# Side-chain swaps in a nanobody against a Methanosarcinales helix-hairpin-helix protein

The methionine that begins the target's chain shares a binding site with residues from the opposite end, a tail rich in hydrophobic side chains. The target is a helix-hairpin-helix domain-containing protein from Methanosarcinales, possibly just one domain of it, and the binder is a nanobody. All structures and outcomes here are unverified predictions from a model, not measurements.

Target: MNKMRFDVKCVKECLAKNKIVYTVRTWEGYTALSNVEVEGIGPCTKKRLMRVTGKEDLTKYLSLSGFGSLDDWWSKIRSFGACSGWLFEVRVIPVYSFSLPERFL

Starting nanobody: QVQLQESGGGLVQAGGSLRLSCAASGRSFILVYLGWYRQAPGKERELVATIDRDGSTDYADSVRGRFTIARDNAKNTVYLQMNSLNPEDTAVYYCNALFINLKTRKPSWYWGQGTQVTVSS

This is the structural model for those sequences.
């Protein structure tokens, strides 16, 4: 299982709290759909949604990005030296749920 | 121990259909999440369809609308219905599943051995 790292604290916190986050990665090579492990959170699905070439592409994803404004999100993306990238949805896989069936114990 | 067994692969004409099965066997486990991967020669393995414990599904764009993943909890089996097949779908298809061990309560990933799908023009 490939590990996925979140260096931006607010993005990782969004994933942990909401079980979903929208995040931009600026390099090529991500597959369209994969499973990743996030340290401290667990297994997640990672889905490539769209190519991002401008700030306006991110408007509808802002509320689950971990950023408080589109300008802050875009500025952070630009700080990595890029003006484009791929938008990903990362969703926590719900591993634990209700009580376990007695016959499995 | 959990084991995964794929079946249903084969040779099919373009435009045709196949149904793959991934049957899980073993004791004291819950199937949490399953994905179908495929790998064509010389290409990276890609995840094409997923289903979680609640029955929620997701698909790679290249197969959306043509492939359907479904779960039969009574048989502990997950199916991949593949319709409107084209030569680009030719690959070895693998199931990969996340199980939780009911005794230890720890999750573990398991791979099937793969089944070949060949779509001829």
């Amino acid at each position: 299982m490939n590990k996925m790292r979140f260096d931006v604290k607010c993005v990782k916190e969004c994933l942990a709290k909401n079980k979903i986050v929208y995040t931009v990665r600026t390099w090529e090579g991500y597959t369209a759909l994969s499973n990743v492990e996030v340290e401290g959170i667990g297994p997640c699905t990672k889905k490539r949604l769209m190519r991002v070439t401008g700030k306006e592409d991110l408007t509808k994803y802002l509320s689950l990005s971990g950023f408080g404004s589109l300008d802050d999100w875009w500025s952070k993306i630009r700080s990595f030296g890029a003006c484009s990238g791929w938008l990903f949805e990362v969703r926590v896989i719900p591993v634990y749920s209700f009580s376990l069936p007695e016959r499995f114990l | 121990q959990v084991q995964l067994q794929e079946s249903g692969g084969g040779l099919v004409q373009a435009g045709g259909s196949l149904r793959l099965s991934c049957a899980a066997s073993g004791r004291s486990f819950i199937l949490v999440y399953l994905g179908w991967y495929r790998q064509a020669p010389g290409k990276e393995r890609e995840l094409v369809a997923t289903i979680d414990r609640d029955g929620s599904t997701d698909y790679a764009d290249s197969v959306r609308g043509r492939f359907t993943i479904a779960r039969d909890n009574a048989k502990n089996t997950v199916y991949l219905q593949m319709n409107s097949l084209n030569p680009e779908d030719t690959a070895v298809y693998y199931c990969n599943a996340l199980f939780i061990n009911l005794k230890t309560r720890k999750p573990s990933w398991y791979w099937g051995q793969g089944t070949q799908v060949t779509v001829s023009s």

Numbering runs sequentially along each chain, with no antibody scheme applied. Each variant made one swap in the current lead and was compared with that lead.

## CDR1 and CDR2 along the strands and tail

Val32Thr changed a CDR1 valine that only grazed the target's Ile93, Pro94 and Val95. With this swap, the predicted affinity fell. No reliable pose emerged, so there were no new contacts to inspect. Threonine has nearly the shape of valine, which suggests that its hydroxyl was unwelcome beside these nonpolar residues.

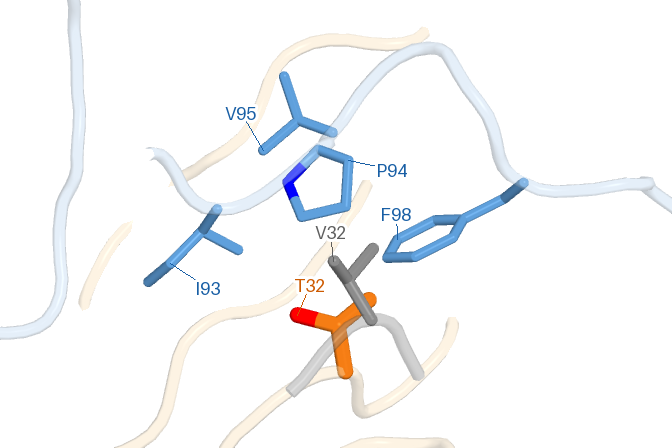
Val32Thr near target Ile93, Pro94, Val95 and Phe98, with the old side chain gray, the new one orange and target residues blue. Throughout, dashed lines are the polar contacts of just the one model drawn; the description keeps to bonds found in a majority of the models.

Tyr33Asn replaced a CDR1 ring that hydrogen-bonded to the target's Asn35 and packed against Asn35, Thr45 and Ile93. With it applied, predicted binding was enhanced, and this variant became the current lead. Asn33 kept only the Ile93 contact. Perhaps the tyrosine had crowded the interface, and a small polar residue let the surfaces settle together.

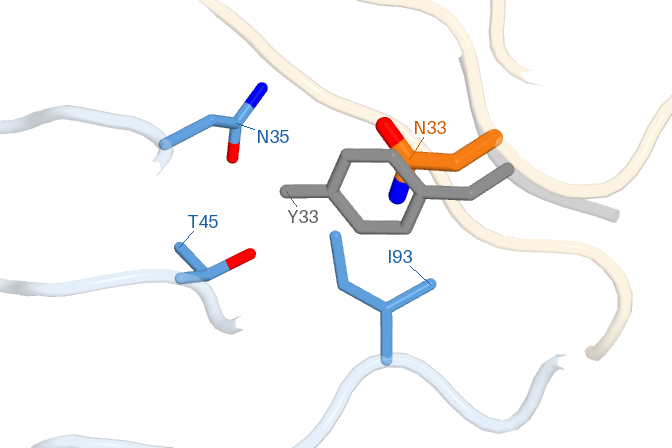
Tyr33Asn with target Asn35, Thr45 and Ile93.

Arg53Tyr altered a CDR2 arginine that lay against the target's Phe98 in the new lead. The model indicated that this nanobody would bind worse. Tyr53 still met Phe98, and binder Leu98 and Leu102 gained contacts with target Val95 and Leu100, respectively. However, the target's Tyr96 lost both its packing with binder Ile100 and its backbone hydrogen bond with binder Arg105. The large, rigid ring may have shifted the tail against CDR3.

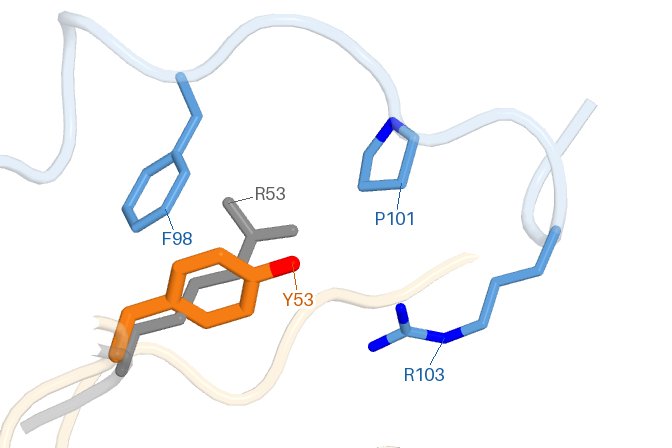
Arg53Tyr with target Phe98, Pro101 and Arg103.

## CDR3 between the target's N-terminus and tail

Trp109Tyr swapped the CDR3 tryptophan that rested on the target's Met1, Asn35 and Ile93. When it was applied, the modelled association weakened sharply. The complex had no dependable pose. Tryptophan bridged three separate stretches of the target chain, and a single ring probably could not cover the same area.

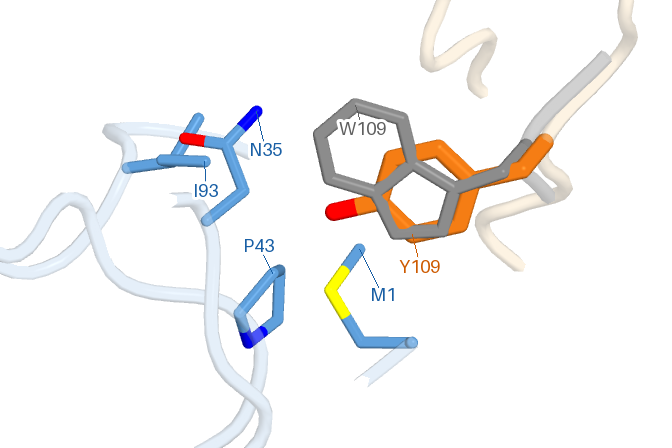
Trp109Tyr with target Met1, Asn35, Pro43 and Ile93.

Leu98Val shortened a CDR3 leucine that touched the target's Pro43. For this variant, predicted binding was far down on the current lead. The model could not place the nanobody with confidence. Valine has less reach and branches right beside the backbone, and either feature could have spoiled the fit.

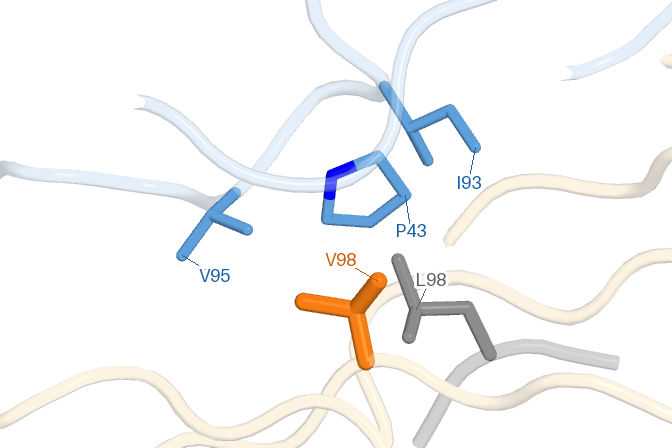
Leu98Val with target Pro43, Ile93 and Val95.

Trp109Ile put an aliphatic side chain in place of the tryptophan spanning target Met1, Asn35 and Ile93. With the nanobody carrying it, the complex was predicted to be much less stable. Again, no trustworthy pose was found. Hydrophobicity alone seemed insufficient without the broad, flat indole.

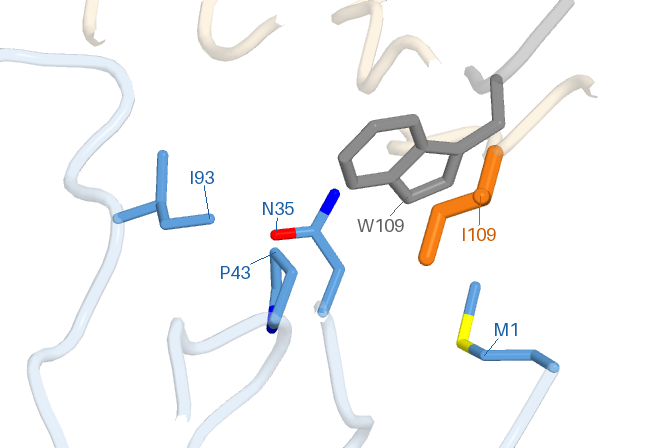
Trp109Ile with target Met1, Asn35, Pro43 and Ile93.

Ile100Trp enlarged a CDR3 residue that sat against the target's Val95 and Tyr96. With this swap, the computed affinity dropped. Trp100 kept both partners and added Ser97, and binder Trp109 picked up target Pro43, while binder Arg105 lost its backbone hydrogen bond with Tyr96. The indole may have been too bulky to lie comfortably along the tail, despite touching more of it.

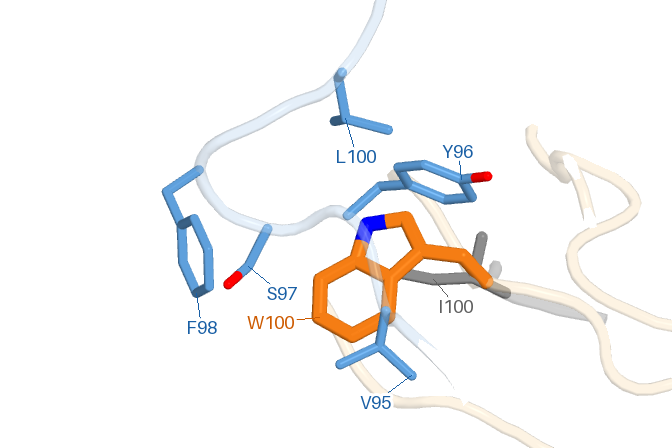
Ile100Trp with target Val95, Tyr96, Ser97, Phe98 and Leu100.

Leu98Ile exchanged the leucine on target Pro43 for its isomer. With it applied, binding was predicted to be greatly reduced. No convincing pose came out. Isoleucine matches leucine in size but branches at the beta carbon, as valine does, so shape was the likelier problem in both variants.

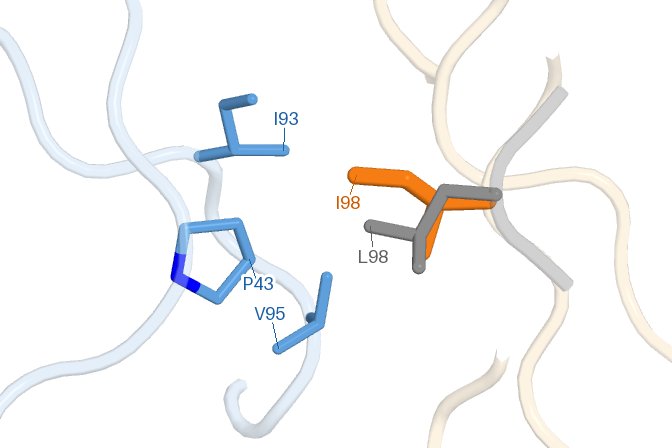
Leu98Ile with target Pro43, Ile93 and Val95.

## The base of CDR2

Asp52Asn removed the charge from a binder residue that just brushed the target's Pro94. The model suggested that this nanobody would bind better, and it took over as the current lead. Asn52 touched Ile93 and Pro94 only lightly, so the contacts explained little. A neutral amide plausibly costs less to strip of water than a carboxylate beside a nonpolar surface.

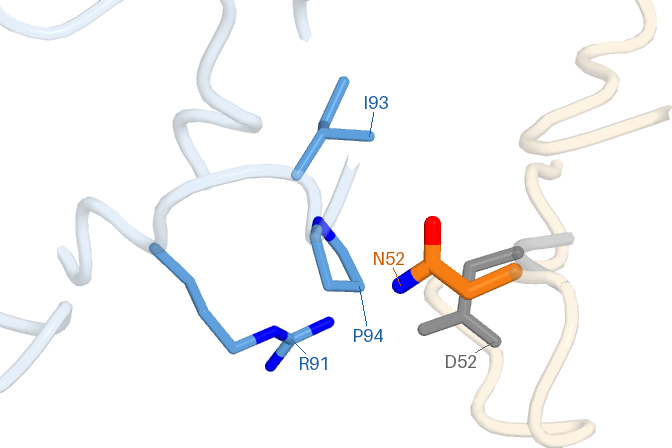
Asp52Asn with target Arg91, Ile93 and Pro94.

Thr50Ile changed a CDR2 threonine in marginal contact with the target's Leu33 and Thr45. When it was applied, the predicted interaction weakened. Ile50 packed against both residues, and binder Leu98 gained a contact with target Pro43. The added packing did not account for the decline, though the larger side chain may have been a tight fit against the strands.

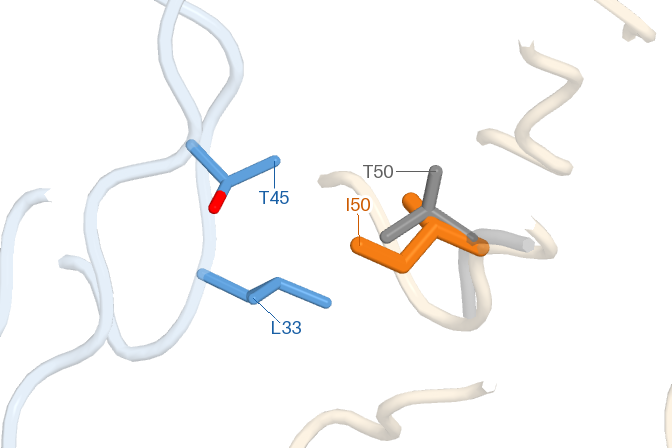
Thr50Ile with target Leu33 and Thr45.

## CDR3 and its partners on the target

Arg105Asn shortened a CDR3 arginine that made a backbone hydrogen bond with the target's Tyr96 and leaned on its Leu100. Predicted binding was about level with the current lead, which stayed in place. Asn105 had no consistent target contact. Binder Val32 gained packing on target Val95, while binder Leu102 lost target Phe104. The arginine's contacts apparently added little overall.

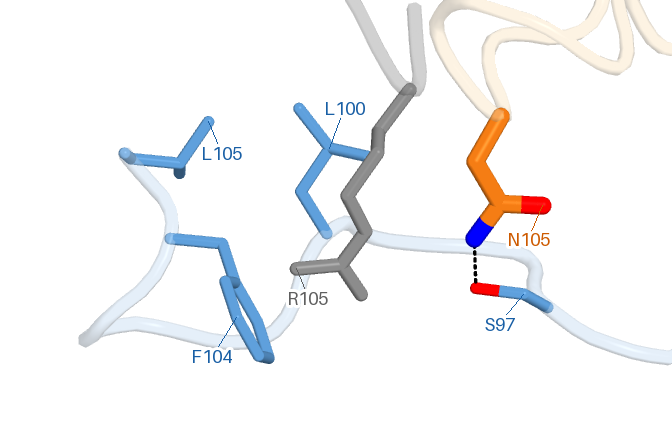
Arg105Asn with target Ser97, Leu100, Phe104 and Leu105.

Arg105Lys kept the positive charge of the same arginine beside target Tyr96 and Leu100. With the nanobody carrying lysine, the modelled complex was about as stable as before, and the swap was not kept. Lys105 retained the backbone hydrogen bond but lost Leu100, and binder Val32 and Leu102 changed contacts just as they had with asparagine. Neither the charge nor that bond appeared essential.

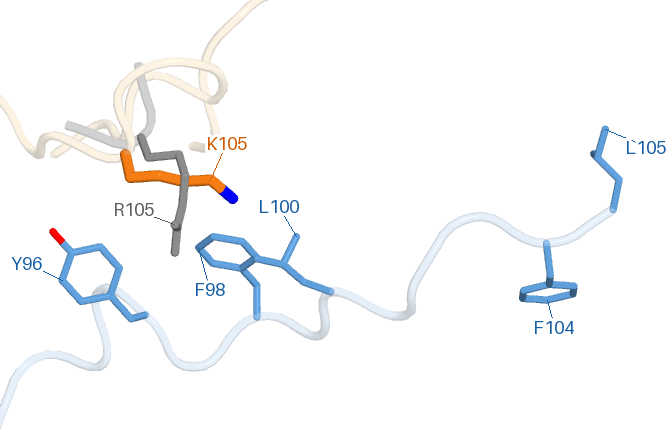
Arg105Lys with target Tyr96, Phe98, Leu100, Phe104 and Leu105.

Trp109Phe substituted a plain benzene ring for the indole, which contacted target Met1 and Ile93 in this lead. With this swap, the predicted affinity fell steeply. Phe109 kept Met1 but traded Ile93 for Pro43. Binder Ile100 also lost target Phe98, and binder Arg105 lost target Leu100. All three replacements at position 109 were smaller than tryptophan, so its full surface was probably needed to seat CDR3.

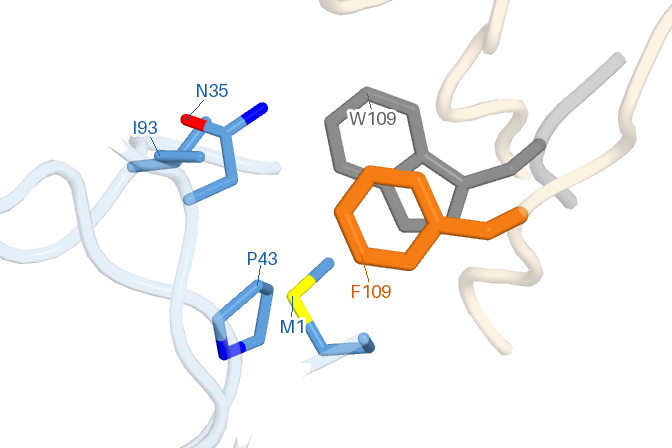
Trp109Phe with target Met1, Asn35, Pro43 and Ile93.

Ile100Phe replaced the isoleucine that now touched the target's Val95, Tyr96 and Phe98. With it applied, computed binding improved, making this variant the current lead. Phe100 kept the same partners, and binder Asn52 settled onto target Pro94. Binder Arg105 gave up its bond with Tyr96 for one to the backbone of target Phe104. The Tyr96 bond had also vanished with Trp100, so size better explained the difference: a single ring likely suited this aromatic stretch without the bulk of an indole.

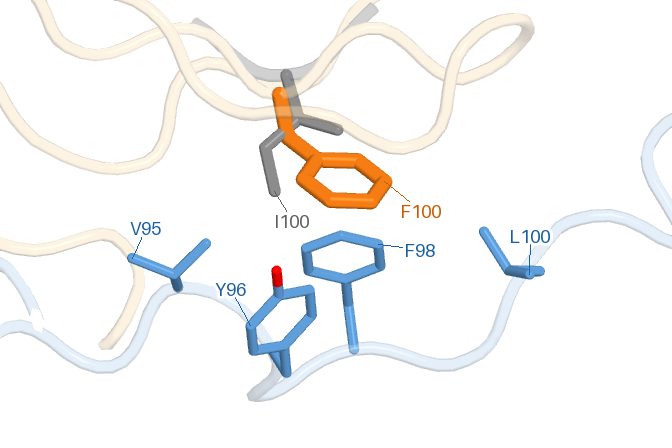
Ile100Phe with target Val95, Tyr96, Phe98 and Leu100.

## CDR1 and CDR2 beside Ile93 and Phe98 of the target

Asn33Ile made the binder's asparagine on target Ile93 hydrophobic. The prediction was that this nanobody would bind less well. Ile33 still touched Ile93, but binder Tyr37 lost its hydrogen bond to target Asn35, and binder Asn52 came off Pro94. Since asparagine had also beaten tyrosine, this position seemed to prefer a compact polar group that left its neighbors undisturbed.

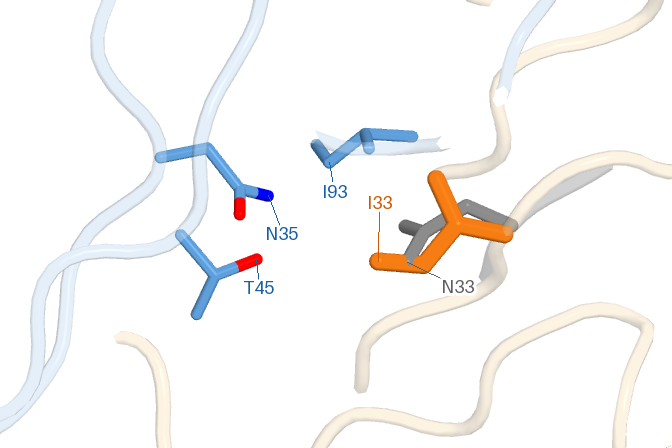
Asn33Ile with target Asn35, Thr45 and Ile93.

Arg53His changed the CDR2 arginine, by then only skimming the target's Ser97 and Phe98. When it was applied, modelled binding stayed essentially unchanged, and the lead was retained. His53 lightly touched Phe98, while binder Phe100 lost target Val95. Arginine was apparently dispensable here, and the smaller, more polar ring may have been easier to accommodate than tyrosine.

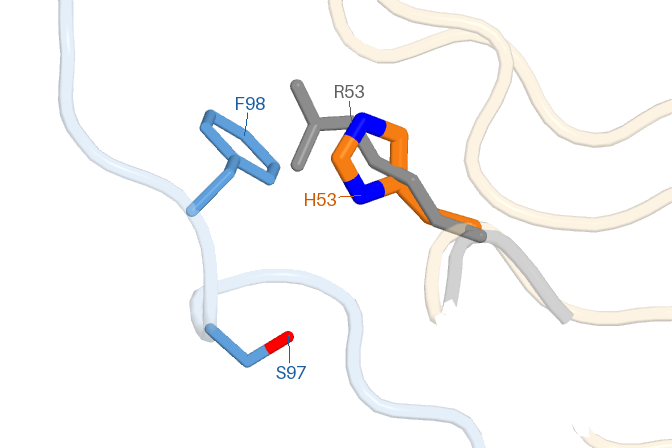
Arg53His with target Ser97 and Phe98.

## The whole interface

The best design carried Tyr33Asn, Asp52Asn and Ile100Phe. It was predicted to bind far better than the starting nanobody, with a confidently modelled interface.

Final nanobody: QVQLQESGGGLVQAGGSLRLSCAASGRSFILVNLGWYRQAPGKERELVATINRDGSTDYADSVRGRFTIARDNAKNTVYLQMNSLNPEDTAVYYCNALFFNLKTRKPSWYWGQGTQVTVSS

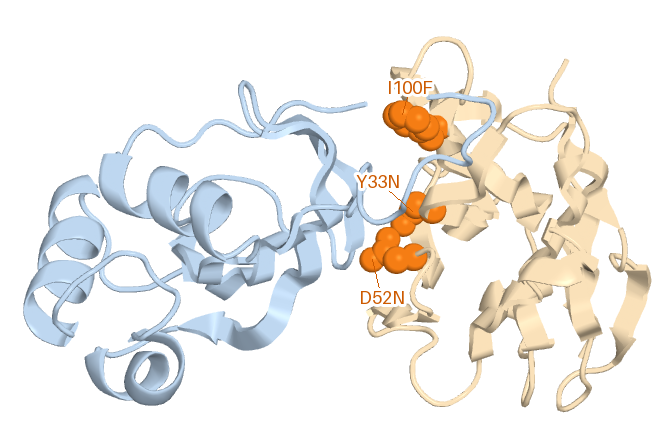
The final complex, with the target pale blue, the binder pale orange and side chains that differ from the start shown as orange spheres.

The predictions favored a binder that covers the target's hydrophobic tail with closely fitted side chains. CDR3 carried much of that interface, with Trp109 across target Met1, Asn35 and Ile93, and Phe100 along target Val95, Tyr96 and Phe98. Leucine was strongly preferred at binder position 98, even without a steady contact in the final model. Nearby, the model favored nonpolar Val32 against target Val95, and small, neutral asparagines at binder positions 33 and 52 against target Ile93 and Pro94.

On the strands, binder Tyr37 hydrogen-bonded to target Asn35, and binder Leu47 lay on target Leu33 and Ser34. The binder's Asp58 and Asp61 formed salt bridges with target Lys47 and Arg48, respectively. None of these framework and CDR2 residues was varied, so their importance was untested. Binder position 105 tolerated asparagine or lysine, and position 53 tolerated histidine.

The swaps the predictions disfavored most were smaller side chains at binder position 109 and beta-branched ones at 98. They also argued against a hydroxyl at 32, tyrosine at 33 or 53, isoleucine at 33 or 50, a negative charge at 52 and tryptophan at 100. Overall, they favored matching size and polarity to each patch over simply adding contacts.